Designing a minibinder against an acetolactate synthase regulatory domain

An exposed β-strand edge beside a partly nonpolar helix poses a double problem: a binder must satisfy backbone hydrogen-bonding groups while covering the greasy side chains next to them. Here that site belongs to the acetolactate synthase 3 regulatory subunit domain protein from Chromatiales. All structures and outcomes below are computed predictions, and none has been verified by measurement.

Target sequence: MNHTLRMTIQKVEGAIIRLLGLIERRGFSVTGMNAHADEAAQRVEITVHVNSSGRSIETLAKQIEKLYDVHSVACLTAAEPRPVLKESVAC

Starting 90-residue binder: NMYILFPKNREIRKLGMHIADRLVMINSKGSSEEEVKRHMKSYKRLAKRFGPEKTYNEVERILREAVLKSLQEEVLEEILKGLKEIVENQ

The two are predicted to dock like this:
Amino acid sequence: MNHTLRMTIQKVEGAIIRLLGLIERRGFSVTGMNAHADEAAQRVEITVHVNSSGRSIETLAKQIEKLYDVHSVACLTAAEPRPVLKESVAC
Amino acid sequence: NMYILFPKNREIRKLGMHIADRLVMINSKGSSEEEVKRHMKSYKRLAKRFGPEKTYNEVERILREAVLKSLQEEVLEEILKGLKEIVENQ
Repeated sequence: MNHTLRMTIQKVEGAIIRLLGLIERRGFSVTGMNAHADEAAQRVEITVHVNSSGRSIETLAKQIEKLYDVHSVACLTAAEPRPVLKESVAC
Repeated sequence: NMYILFPKNREIRKLGMHIADRLVMINSKGSSEEEVKRHMKSYKRLAKRFGPEKTYNEVERILREAVLKSLQEEVLEEILKGLKEIVENQ
């Protein structure tokens, strides 16, 4: 199953690798990401595309919210190809 | 925005995640020689951990395939140049 997570995280070295590492450790394969750094806010808006068999995306999102570096997490509907700059259907 | 695709091979994907963390975090304002040296030192650590050829190949792939709107191209070019020299001097 394919899922898309939209997150806002702190702009600090290591935040992305800690986020992606948690996702992989929970049995999700990270297939791609899109990120935009906001220097003024010191935040990164990040969208991560994941694939798994039968694992709960809701459980993963709760674990991600516990990370010190993570401000917010939302699940998006994965209706469009993720590598291109097309609009996705929002959840 | 920076789009990065990760390969299916788990070891290469892990390397790509470390590269992504460094590339997205690069300051989009002007770079000093000190910042370039710091980034190069960081990438040399990746090259030791994952192998210099693998690290060069993944940095190059990501930069060629990604949309790099907020990155400083001079920093990236110096990083690639440094990694290429490491590979060539093996």

The binder's first strand pairs with the target's T31, M33 and A35, while its first helix lies across the target's I16, I17 and L20. Each design makes replacements in the best binder so far, the parent sequence, and is compared with it.

1. The first design combines M2→I and N27→E. M2 pairs through its backbone with target A35, and the loop residue N27 only grazes target E39. Predicted affinity increases, and this becomes the parent sequence. I2 keeps the pairing, E27 brushes target K11, E39 and Q42, and binder R22 gains a salt bridge to target E13. Branched isoleucine may suit the strand, but the two effects cannot be separated.

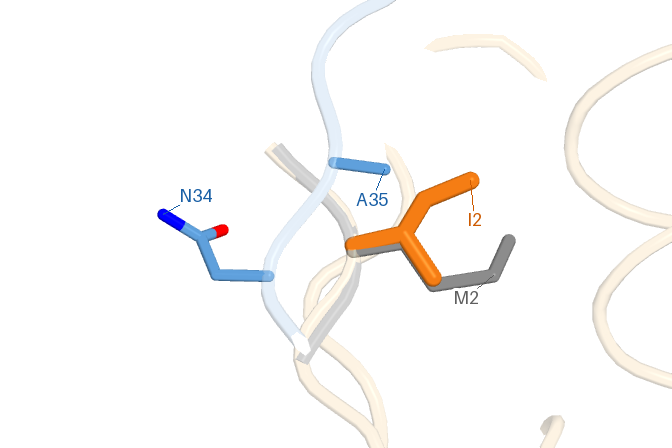
M2→I beside target N34 and A35, with the old side chain gray, the new one orange and target residues blue. Dashes in these pictures mark polar contacts in a single prediction; a bond that most other predictions lack is treated as absent in the text.

2. Next come I4→D and E27→D. I4 pairs with the backbone of target M33 and rests on its side chain, while E27 makes only glancing contacts. The design ranks far lower and is discarded. No reliable binding arrangement emerges. Aspartate is a poor strand former and would put charge against methionine, which makes position 4 the likelier cause.

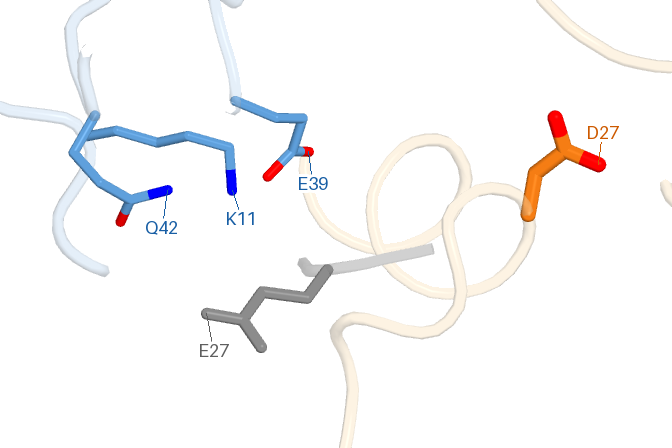
E27→D, overlaid on the parent's pose, near target K11, E39 and Q42.

3. D21→E and M25→S both alter the first helix. D21 hydrogen-bonds to the backbone of target G14 and I16, and M25 lies against target K11, V12, E13, I16 and V44. Predicted affinity is lower, so the parent stays. E21 still reaches the backbone but approaches the like charge of target E13, and S25 makes no lasting contact. Repulsion and lost packing may both contribute.

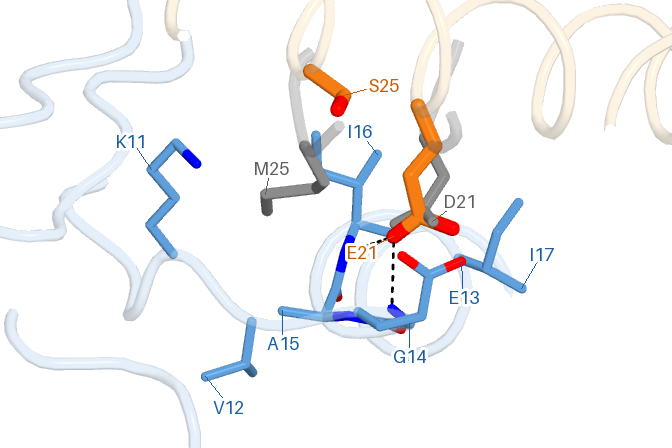
D21→E and M25→S beside target residues K11 through I17.

4. L5→G changes a strand residue that just skims target T31 and G32, and M17→D changes a helix residue nestled against target L20, E24 and V30. The result is a large predicted loss, and neither is kept. The model cannot place this binder with confidence. Glycine could loosen the strand, while aspartate would face nonpolar side chains and another acid.

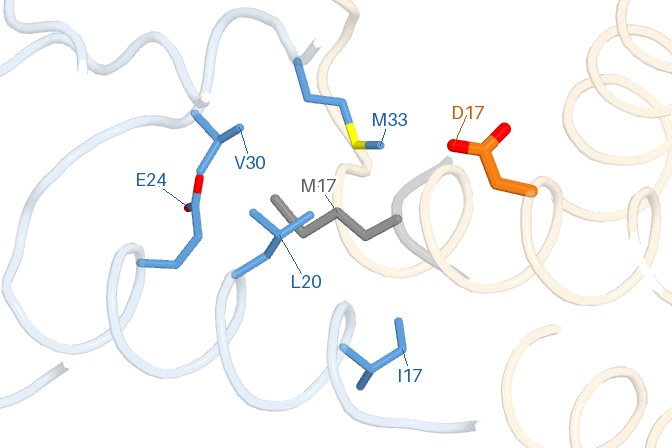
M17→D, overlaid on the parent's pose, among target I17, L20, E24, V30 and M33.

5. M17→W and M25→T replace the methionines that cover, respectively, target L20, E24 and V30 and the area around target V12. The pair is predicted to be harmless but no improvement, so the parent is unchanged. W17 packs against target L20, G21 and E24. T25 keeps a backbone hydrogen bond to target K11 and touches V12 and E13. Position 17 apparently has room for a different large hydrophobic residue.

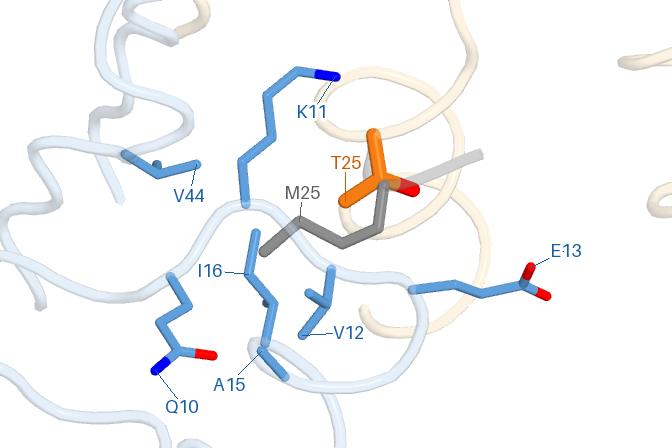
M25→T near target K11, V12, E13, I16 and V44.

6. This design carries R13→E and D21→N. R13 forms a salt bridge with target E24, and D21 meets backbone groups at the start of the target helix. Predicted affinity decreases sharply, and the parent stands. There is no dependable model of the complex. The charge reversal would turn attraction to target E24 into repulsion, and asparagine may accept backbone hydrogen bonds less well, but neither is tested alone.

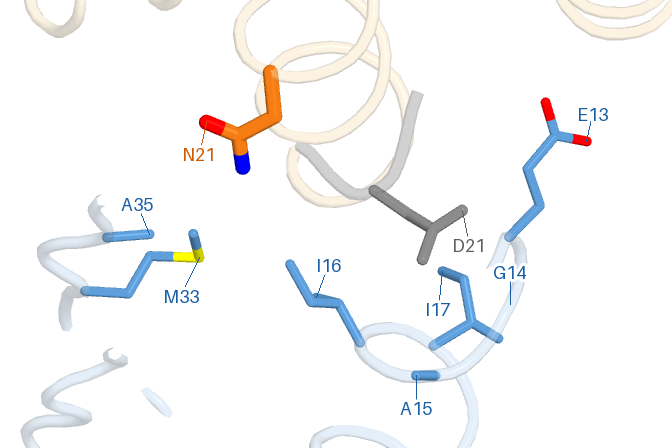
D21→N, overlaid on the parent's pose, near target G14, A15, I16 and I17.

7. Y3→T, H18→L and M25→D arrive together. Y3 rests on target N34, H18 on target I17, and M25 on the area around target V12. The design ranks higher, and all three are carried forward. T3 hydrogen-bonds to target N34 and touches P83, L18 packs against target I17, and binder N1 and I2 gain hydrogen bonds to target H36 and N34, respectively. D25 has no stable partner, so better strand contacts and a more hydrophobic match at position 18 may outweigh lost packing.

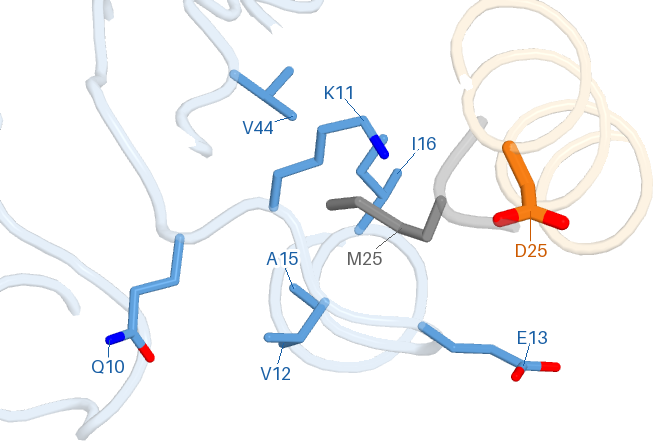
M25→D near target K11, V12, E13, I16 and V44.

8. D25→M restores methionine where aspartate holds no lasting contact, and E73→R, in the fourth helix, replaces a residue salt-bridged to target K86. A predicted gain makes this the new parent sequence. M25 packs against target K11, V12 and E13, binder E27 forms a salt bridge with target K11, and binder S28 hydrogen-bonds to target E39. R73 has no persistent partner, so renewed packing is the more natural explanation, though it is not isolated.

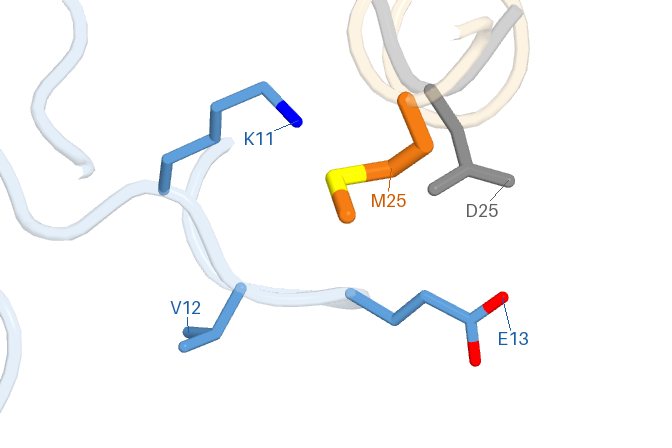
D25→M beside target K11, V12 and E13.

9. The replacements are N1→D, D21→S and E27→Y. N1 hydrogen-bonds to target H36, D21 to the backbone of target G14, I16 and I17, and E27 pairs with target K11. The combination is predicted to be very harmful and is dropped. D1 still touches target H36 and S21 touches target I16 and I17, but those hydrogen bonds are gone, and Y27 finds no regular partner. The accumulated loss of polar contacts probably explains the result.

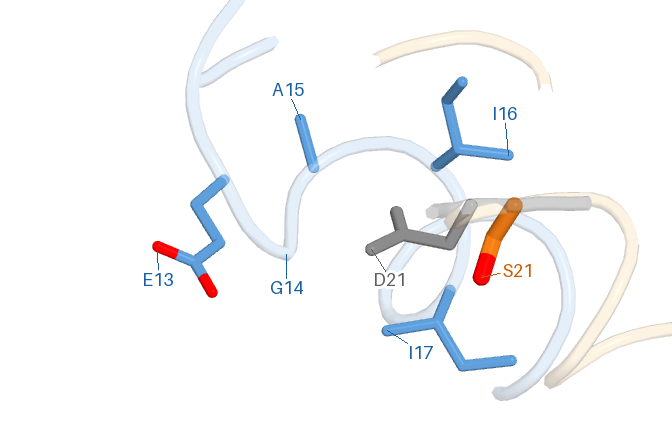
D21→S beside target residues E13 through I17.

10. Here I2→Y accompanies A20→E and S28→A. I2 and A20 both contact target M33, and S28 hydrogen-bonds to target E39. Predicted affinity is much lower, leaving the parent in place. The binder's position is unresolved. Tyrosine and glutamate could crowd the target methionine, with glutamate also burying a charge, and alanine lacks serine's hydroxyl.

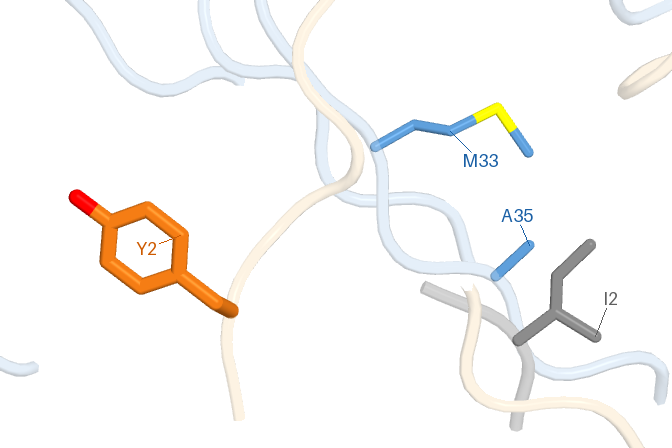
I2→Y, overlaid on the parent's pose, beside target M33 and A35.

11. N1→K, I2→L and I4→Y rework the binder's amino-terminal end. N1 hydrogen-bonds to target H36, I2 to target N34 and A35, and I4 to target M33. This design ranks lower and is set aside. Backbone pairing survives at L2 and Y4, but the hydrogen bonds from position 1 to target H36 and from position 2 to target N34 disappear. Pairing alone seems not to account for all of the strand's contribution.

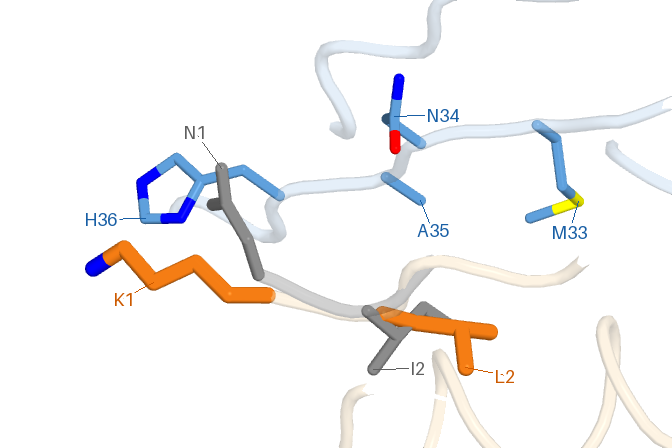
I2→L and N1→K beside target M33, N34, A35 and H36.

12. F6→S is paired with E27→S. F6 covers target V30, T31, G32 and M33 and pairs with the T31 backbone, while E27 bridges to target K11. The predicted loss is large, and the parent is retained. No convincing complex forms in the model. Serine cannot supply the ring's broad nonpolar face, a plausible cause, although the salt bridge would go too.

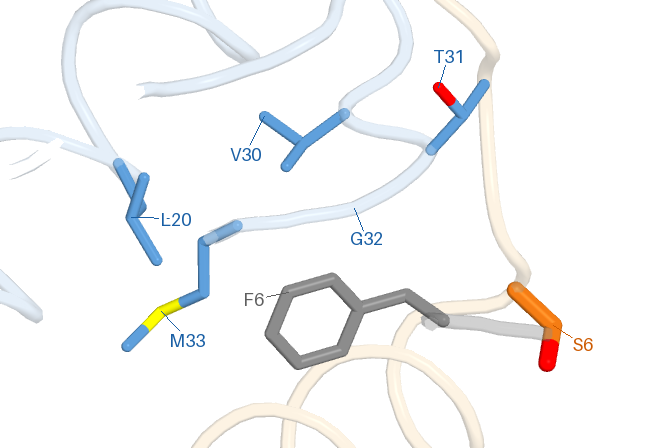
F6→S, overlaid on the parent's pose, near target L20, V30, T31, G32 and M33.

13. F6→M, D21→I and M25→K change the ring over target V30 to M33, the aspartate at the start of the target helix, and the methionine against target K11 to E13. Predicted affinity decreases steeply, so none is adopted. The binding geometry is again uncertain. Methionine lacks a flat face, isoleucine's side chain cannot hydrogen-bond, and lysine would sit near target K11. Any of these could matter.

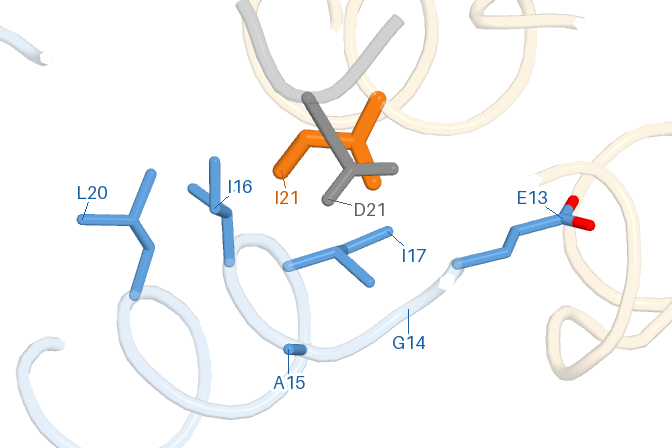
D21→I near target E13, G14, A15, I16, I17 and L20.

14. M17→S and A20→I alter neighboring helix turns, where M17 contacts target L20, E24 and V30, and A20 contacts target M33. The design ranks far below the parent, which stays. S17 only brushes target I17 and L20. I20 still meets target M33, but binder I2 loses that contact and binder D21 loses its hydrogen bond to target I17. A cavity at position 17, extra bulk at 20, or both may unseat the helix.

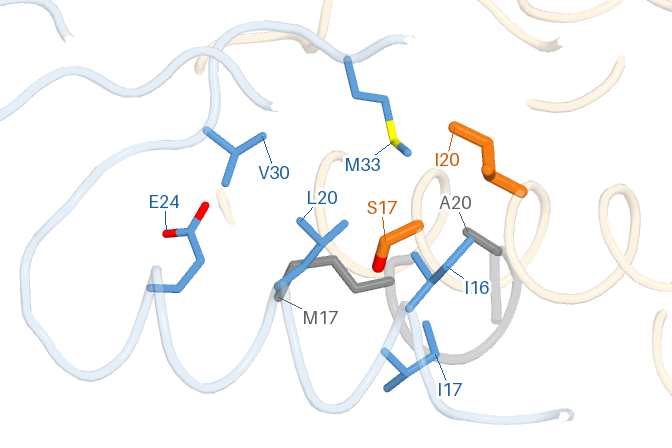
M17→S and A20→I among target I16, I17, L20, E24, V30 and M33.

15. This design combines I2→M, D21→H and G82→K. I2 contacts target M33 to A35, D21 hydrogen-bonds to target G14, I16 and I17, and G82 has no consistent target contact. Predicted affinity is essentially unchanged, and the parent is kept. M2 preserves the strand hydrogen bonds, and K82 remains unengaged. H21 hydrogen-bonds to the target G14 backbone and packs against E13 and I17. Binder R22 gains a salt bridge to target E13 as binder E27 loses its bridge to target K11. Position 21 therefore appears not to require a negative charge.

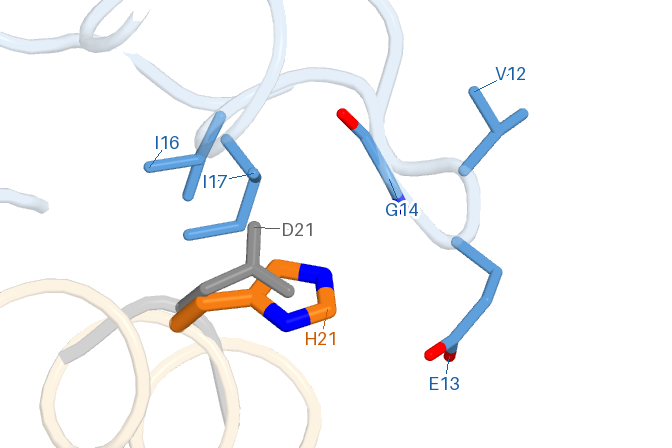
D21→H near target V12, E13, G14, I16 and I17, with the old binder overlaid on the new pose.

16. N1→W replaces a hydrogen-bond partner of target H36, and M17→N replaces the side chain covering target L20, E24 and V30. Together they are predicted to be strongly harmful and are not kept. W1 spreads over target N34, A35, H36 and E45 without that hydrogen bond, while N17 touches only target L20. The added surface at the terminus apparently cannot offset what is lost.

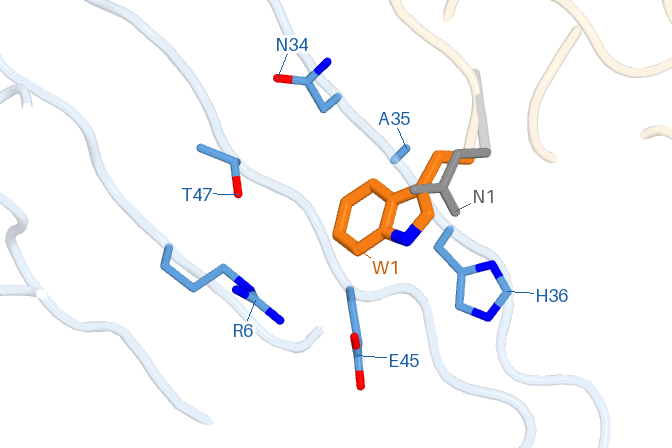
N1→W near target R6, N34, A35, H36, E45 and T47.

The best binder overall is design 8, which carries M2→I, Y3→T, H18→L, N27→E and E73→R. It ranks far higher than the starting sequence, and its modelled interface is confident.

Final sequence: NITILFPKNREIRKLGMLIADRLVMIESKGSSEEEVKRHMKSYKRLAKRFGPEKTYNEVERILREAVLKSLQREVLEEILKGLKEIVENQ

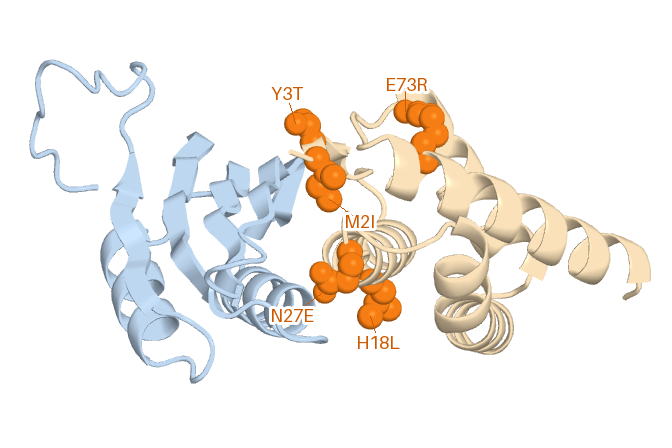
The final complex, with the target pale blue, the binder pale orange and side chains that differ from the start as orange spheres.

The predictions favor a binder strand that pairs with target T31, M33 and A35 through F6, I4 and I2, with phenylalanine covering target V30 to M33. Small polar residues at binder positions 1 and 3 supply hydrogen bonds to target H36 and N34. On the binder helix, the preferred pattern is a large hydrophobic residue at 17 against target L20 and V30, leucine at 18 against target I17, alanine at 20 against target M33, and valine at 24 against target I16 and V44. Position 21 suits a side chain that hydrogen-bonds to the start of the target helix, with aspartate retained and histidine tolerated. Position 25 is more forgiving, though methionine packs well there. Binder R13, E27 and S28 complement target E24, K11 and E39, respectively.

Because replacements always came in groups, these preferences are inferences. The predictions argue against small polar residues at binder positions 6 and 17, acids or added bulk beside target M33, negative charge facing target E24, and giving up the backbone hydrogen bonds made from position 21.